# Substitutions in a minibinder against VapC45

The target is the VapC45 PIN-like domain-containing protein from Actinomycetes.

Target sequence: MKLLLDENVPLPMARIVRLLLKHHVIEHVAELSGWAGTKDVELYTRAAADGFQIVVTNDTKQLSRPLEVAAIAESGLHRIEYRQNHKHGGLVGLGAAIATVCAGLPHTLTELDRAESQRLVSLNAVDPSQQNRLRIVDPASVPPKFWPVGSRK

Starting binder: GSSDREEAFFELAAELVEAIVEARENGDIDGSYEDLERAVQDLFDRYARNVDDEDEREMFQLLVDALLEVFRFQ

A model of the two together, with the target as the first chain:
């Protein structure tokens, strides 16, 4: 699959993601000429037009913004989010985010390879229990608050 | 500055991930988990020499544990 890491994902994370997902194409917005500064609404439209299938972000507030939710829904792209744990801050928070991505991302891609339609994925923060590493949602069945009616593509 | 510490942490994390991925591809994880764990421990020890914050060491150990779980069961 072809994944886009948005500007909120630290650029060095792209190296780690490429090591985890050697059979997938990984691009970061900062690596793509003319993509820097693309607003979230435009990002999903543009990513779909360029053949991306997945957007990865650490902006957990996108789904609280109606225009961004509509753009995500219309794009048909899978969306994977992770969060940086602010409890520890600094390198500890960064390490927790890296651990979260490493623990959840390979399994997520296995599940997305089998998905017949758009999925919204949240990678749970690092936890000793493996069964809590990710949450996968079919937005047609369990829509976020602002998810458009009949927006399945 | 502080960004130098973040870059060094990313480099250590990437080295760890690369070592685990290569051990898996070579079959070393299936036959010798102890050798993988030792290589990972050596990387952690190098990182720990430069870090005196117990929370940072704990979070790196969680990264190690999570990666070993991911690659052991694939």
């Amino acid at each position: 699959m072809k994944l886009l890491l948005d500007e909120n994902v630290p650029l060095p994370m792209a190296r780690i993601v490429r090591l985890l997902l050697k059979h997938h194409v990984i691009e970061h917005v900062a690596e793509l000429s003319g993509w820097a500064g693309t607003k979230d609404v435009e990002l999903y439209t543009r990513a779909a037009a360029d053949g991306f299938q997945i957007v990865v972000t650490n902006d957990t507030k996108q789904l609280s913004r109606p225009l961004e939710v509509a753009a995500i829904a219309e794009s048909g792209l899978h969306r994977i989010e992770y969060r940086q744990n602010h409890k520890h801050g600094g390198l500890v928070g960064l390490g927790a985010a890296i651990a979260t991505v490493c623990a959840g991302l390979p399994h997520t891609l296995t599940e997305l390879d089998r998905a017949e339609s758009q999925r919204l994925v949240s990678l749970n923060a690092v936890d000793p229990s493996q069964q809590n590493r990710l949450r996968i949602v079919d937005p047609a069945s369990v829509p976020p608050k602002f998810w458009p009616v009949g927006s399945r593509k | 500055g502080s960004s130098d510490r973040e870059e060094a942490f990313f480099e250590l994390a990437a080295e760890l991930v690369e070592a685990i991925v290569e051990a898996r591809e070579n079959g070393d994880i299936d036959g010798s988990y102890e050798d993988l764990e030792r290589a990972v421990q050596d990387l952690f020890d190098r990182y720990a020499r430069n870090v005196d914050d117990e929370d940072e060491r704990e979070m790196f150990q969680l990264l190690v544990d999570a990666l070993l779980e991911v690659f052991r069961f694939q």

All structures and binding outcomes here are computed predictions, with no affinity measurements behind them.

## Glu25Lys

Does the Glu25Lys variant bind the target less or more avidly than the starting design? Less avidly, by prediction. Glu25, in the binder's first helix, forms a salt bridge with target Lys22. Lysine would put like charges together, a plausible cause, though the variant's placement is too uncertain to show its contacts. The starting design remains the current lead.

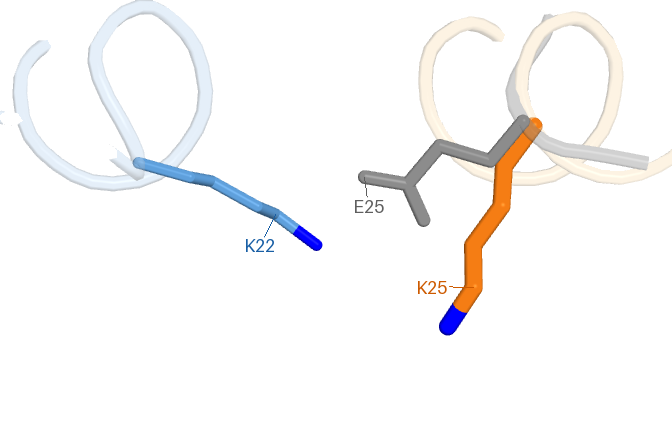
Glu25Lys beside target Lys22, with the old side chain gray, the new one orange and target residues blue. The close-ups each come from a single predicted structure, whose polar contacts are dashed; the text goes by what most predictions agree on, which may be fewer bonds.

## Glu56Asp/Phe60Tyr/Ala66Asn

Could Glu56Asp/Phe60Tyr/Ala66Asn give the binder a tighter hold? Yes, the modelled hold is tighter. In the third helix, the shorter Asp56 only grazes target Leu91, where glutamate packed. Position 60 makes no steady contact either way, and position 66 still just brushes target Ala99. Binder Met59 and Val70 gain contact with target Leu91 and Val126, respectively, so the helix may sit better. No single substitution can take the credit, and all three are kept.

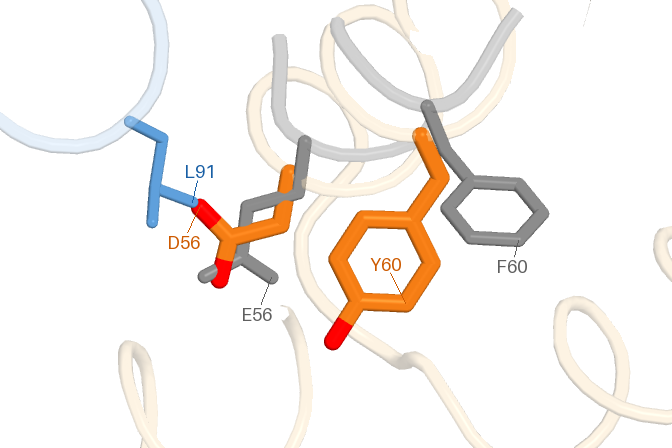
Glu56Asp and Phe60Tyr with target Leu91, the old binder laid onto the new pose.

## Phe71Ile

With Phe71Ile, would you call the result a stronger or weaker binder? Much weaker, as predicted. Near the end of the third helix, Phe71 rests against target Leu20 and Cys102. Isoleucine is also hydrophobic, but probably cannot span this patch as the ring does. The variant has no reliable placement, and Phe71 stays.

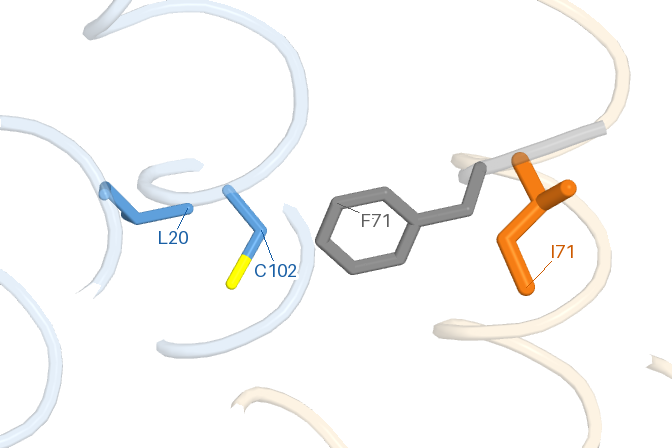
Phe71Ile with target Leu20 and Cys102.

## Glu18Trp

How does Glu18Trp fare compared with the current lead? It is predicted to fare far worse. Glu18, in the first helix, pairs with target Arg15 and lies against target Leu19. Tryptophan removes the charge and adds bulk. Either could be responsible, since no dependable pose emerges, and the glutamate is retained.

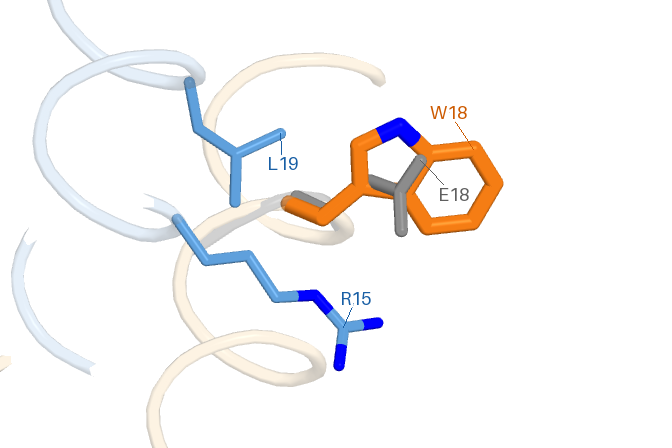
Glu18Trp with target Arg15 and Leu19.

## Gln74Tyr

How would binding shift if the binder took on Gln74Tyr? It is expected to weaken. The binder's terminal Gln74 hydrogen-bonds to the backbone of target Cys102 and Ala103. Tyrosine keeps the Cys102 bond but trades the other for packing on target Pro106, apparently a poor exchange. Gln74 stays.

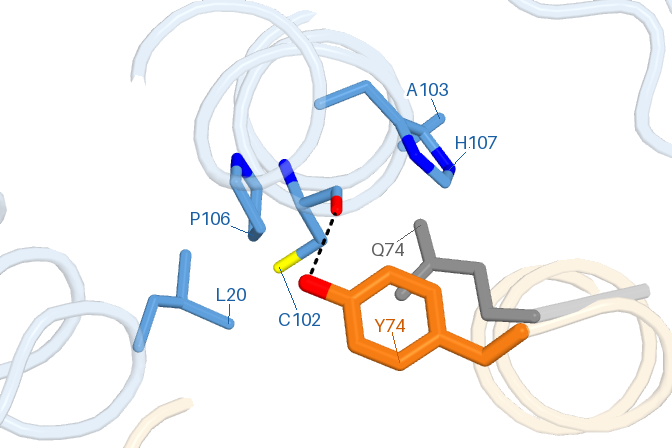
Gln74Tyr with target Cys102, Ala103 and Pro106 among the residues drawn.

## Phe9Val/Leu43Ile/Val64Met

Does Phe9Val/Leu43Ile/Val64Met bind less or more avidly than the current lead? About equally, by prediction. In the first helix, Phe9 covers target Leu91, Leu94, Gly95 and Ile98, while valine reaches only the leucines. Positions 43 and 64 have no steady target contact before or after.

Binder Val70 loses target Cys102, but binder Arg5 and Leu63 pick up target Leu91 and Gly95, respectively, which may compensate. The current lead is unchanged.

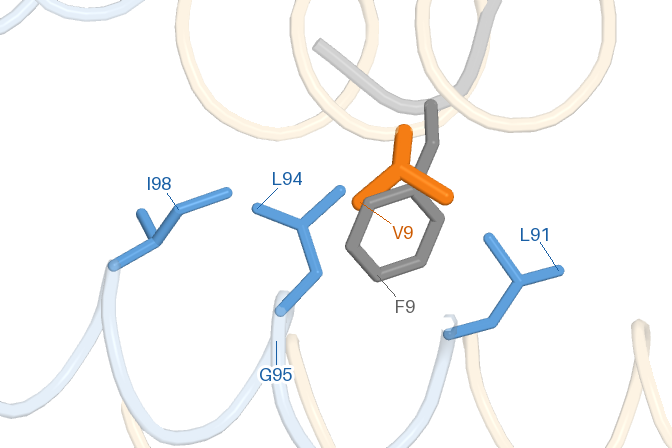
Phe9Val with target Leu91, Leu94, Gly95 and Ile98.

## Leu62Gln

Could Leu62Gln tighten the binder's hold? Yes, a tighter hold is predicted. Neither side chain at this third-helix position touches the target steadily in this comparison, so contacts do not explain the gain. A polar residue may simply suit a site near solvent. Gln62 joins the current lead.

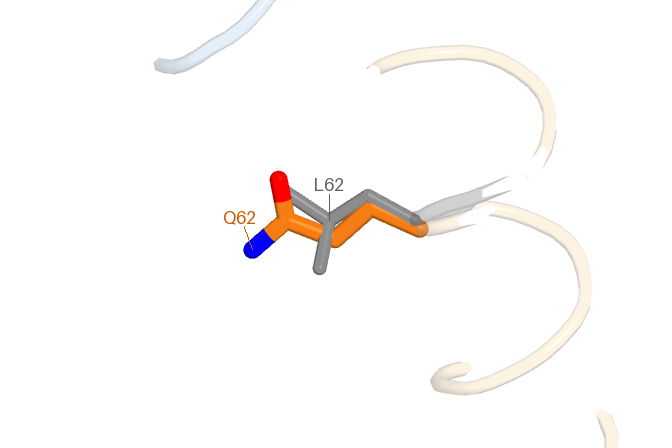
Leu62Gln, with no target residue close enough to be drawn.

## Phe9Leu/Ala14Glu/Met59Leu

Would Phe9Leu/Ala14Glu/Met59Leu make a stronger or weaker binder? Weaker, in the model. Leu9 keeps target Leu94 and Ile98 but loses Leu91 and Gly95. Leu59 meets target Leu91 and Val92, as methionine did.

In the first helix, Glu14 adds a salt bridge to target Arg15, which alanine merely touched, while binder Glu15 and Glu18 lose theirs. The acids may be competing for the same arginine. The separate effects cannot be untangled, and the set is dropped.

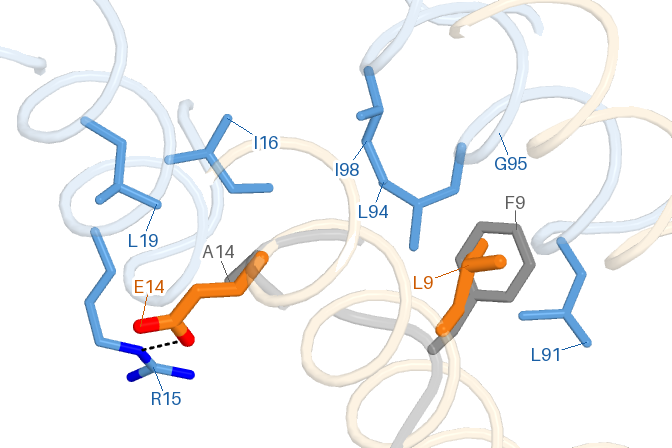
Phe9Leu and Ala14Glu with target residues including Arg15, Leu91, Leu94 and Ile98.

## Met59Ala

How does Met59Ala fare against the target? It is predicted to fare better. Even alanine reaches target Leu91 and Val92, and binder Leu63 now packs against target Ile98. A small side chain may let the third helix settle closer. Ala59 is carried forward, although binder Glu15 loses its bridge to target Arg15 and binder Phe73 leaves target Pro128.

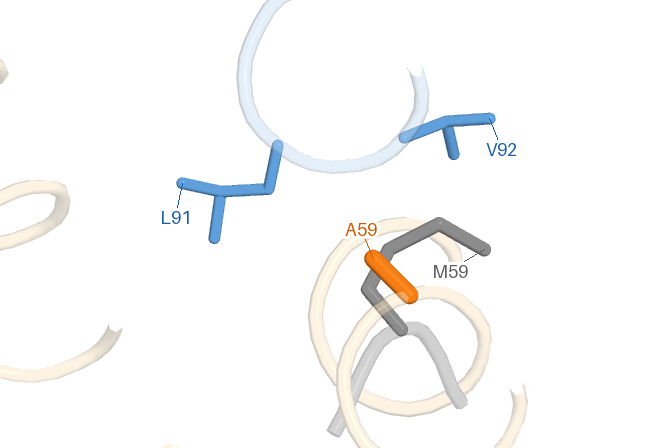
Met59Ala with target Leu91 and Val92.

## Val70Ile

How would binding shift with Val70Ile? It would probably not shift, the prediction suggests. In the third helix, Val70 contacts target Cys102, Ala103 and Val126. Isoleucine keeps the last two and swaps Cys102 for Ala99, so this patch seems to accept either branched side chain. The current lead keeps valine.

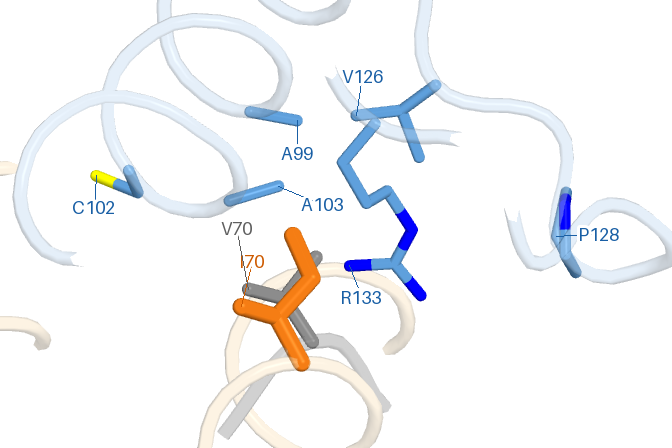
Val70Ile with target residues including Ala99, Cys102, Ala103 and Val126.

## Phe9Leu/Phe10Met/Ala59Gln

Does Phe9Leu/Phe10Met/Ala59Gln bind less or more avidly than the current lead? Far less avidly, by prediction. In the first helix, Phe10 spans target Pro10, Pro12, Met13, Ile16, Leu94 and Ile98. Methionine gives up Pro10 and Ile16, and Leu9 loses target Gly95.

Gln59 keeps alanine's contacts and adds a hydrogen bond to the backbone of target Leu91, while binder Asp56 loses touch with that leucine. Removing both rings from a hydrophobic surface is a plausible cause, but bulk at 59 could also contribute. None is kept.

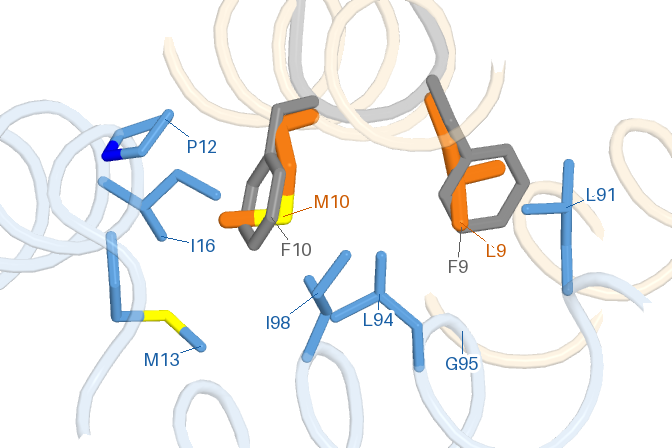
Phe10Met and Phe9Leu with target residues including Pro12, Met13, Ile16, Leu94 and Ile98.

## Leu67Ala

Could Leu67Ala give a tighter hold? No, the computed hold is looser. Leu67, in the third helix, lies against target Cys102, while alanine has no steady contact. Binder Phe71 also loses target Leu20, and binder Glu18 and Glu25 lose their salt bridges, suggesting that the leucine helps seat the wider interface.

New contacts from binder Glu11 to target Arg15 and from binder Asn66 to target Ala99 do not rescue the variant. Leu67 stays.

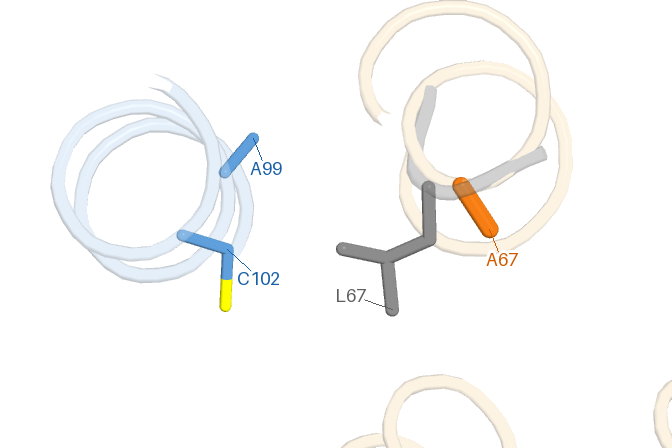
Leu67Ala with target Ala99 and Cys102.

## Phe9Ile

Would you call the Phe9Ile variant stronger or weaker? Weaker, as modelled. Isoleucine holds target Leu91 and Leu94 but misses Gly95 and Ile98. Binder Arg5 gains target Leu91, and binder Asn66 gains target Val126.

Lost coverage may matter, yet Val9 lost the same contacts without a clear penalty. That variant had other substitutions and a different parent, so the ring looks helpful without being indispensable. Phe9 is retained.

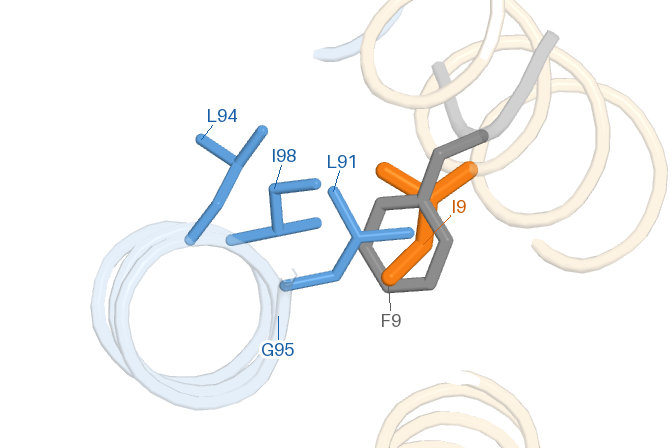
Phe9Ile with target Leu91, Leu94, Gly95 and Ile98.

## Leu43Arg

How does Leu43Arg compare with the current lead? It fares better in the prediction. Position 43, in the second helix, makes no steady target contact with either side chain, so any effect is presumably indirect.

Binder Glu15 regains its bridge to target Arg15 and binder Leu63 reaches target Gly95, while binder Val17 and Tyr60 lose target Leu20 and Leu91, respectively. These mixed shifts give no clear explanation. Arg43 enters the current lead.

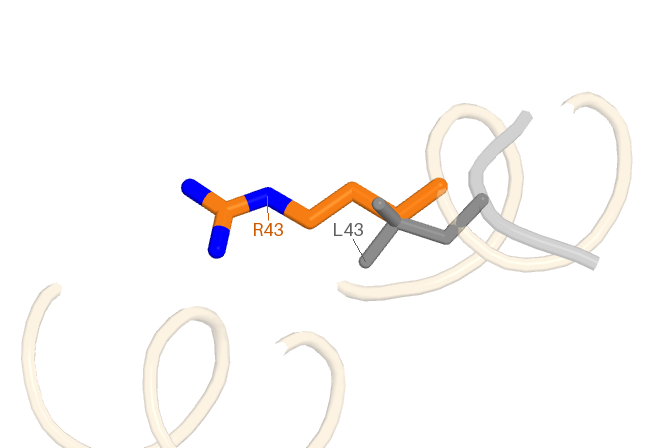
Leu43Arg, with no target residue near enough to be drawn.

## Glu69Ala

How would binding shift with Glu69Ala? It is predicted to weaken. In the starting design, this third-helix glutamate bridged to target Arg133, but in the current lead it only skims target Pro128, as does alanine. Binder Tyr60 regains target Leu91. These contacts do not explain the decline, though longer-range attraction to the arginine might. Glu69 stays.

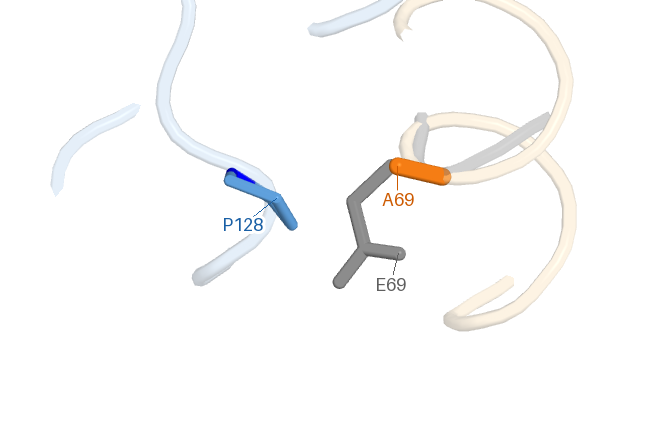
Glu69Ala with target Pro128.

## Ser2Tyr

Does Ser2Tyr bind less or more avidly than the current lead? Predicted binding is about equal. Ser2, in the binder's N-terminal loop, has no steady target contact, whereas tyrosine reaches target Pro12. A contact from a probably mobile end may be worth little, and it is not adopted.

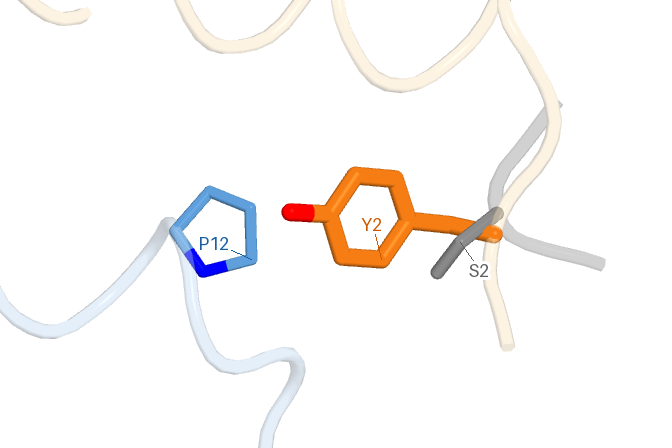
Ser2Tyr with target Pro12.

## Ala48Thr

Could Ala48Thr tighten the hold? No, the modelled hold stays similar. Neither residue at this second-helix position engages the target steadily, which fits the neutral result. Ala48 remains.

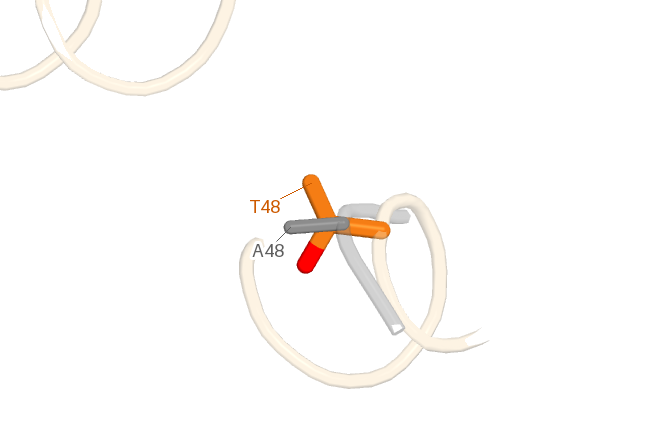
Ala48Thr, with no target residue close enough to be drawn.

## What this target wants from a binder

The best design carries Leu43Arg/Glu56Asp/Met59Ala/Phe60Tyr/Leu62Gln/Ala66Asn. It is predicted to bind far better than the starting design, with a confidently modelled interface.

Final binder: GSSDREEAFFELAAELVEAIVEARENGDIDGSYEDLERAVQDRFDRYARNVDDEDDREAYQQLVDNLLEVFRFQ

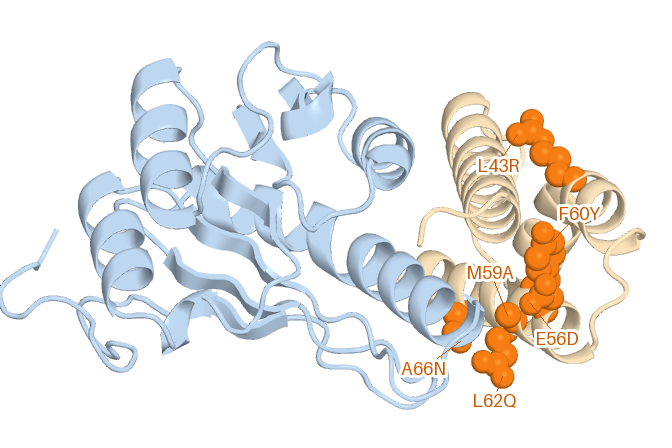
The final complex, with the target pale blue, the binder pale orange and side chains that differ from the start as orange spheres.

The predictions favor a hydrophobic center supplied by the binder's first and third helices. Phe9 and Phe10 cover the target surface around Leu94 and Ile98, though Phe10 was never changed alone. Leu67 and Phe71 meet target Cys102, with the ring also reaching Leu20. Binder position 70 takes valine or isoleucine, while position 59 does better with alanine than methionine against target Leu91 and Val92.

Around that center, the predictions favor acids at binder positions 18 and 25, facing target Arg15 and Lys22, and glutamine at 74 to bond with the target backbone. For less clear reasons, they also favor Glu69, Arg43 and Gln62, which touches target Val92 in the final model.

They argue against shrinking Leu67, swapping Phe9 or Phe71 for isoleucine, placing a positive charge opposite target Lys22, or putting a bulky aromatic at binder position 18 or 74. An added contact alone is no assurance of better predicted binding, especially when it displaces an existing one.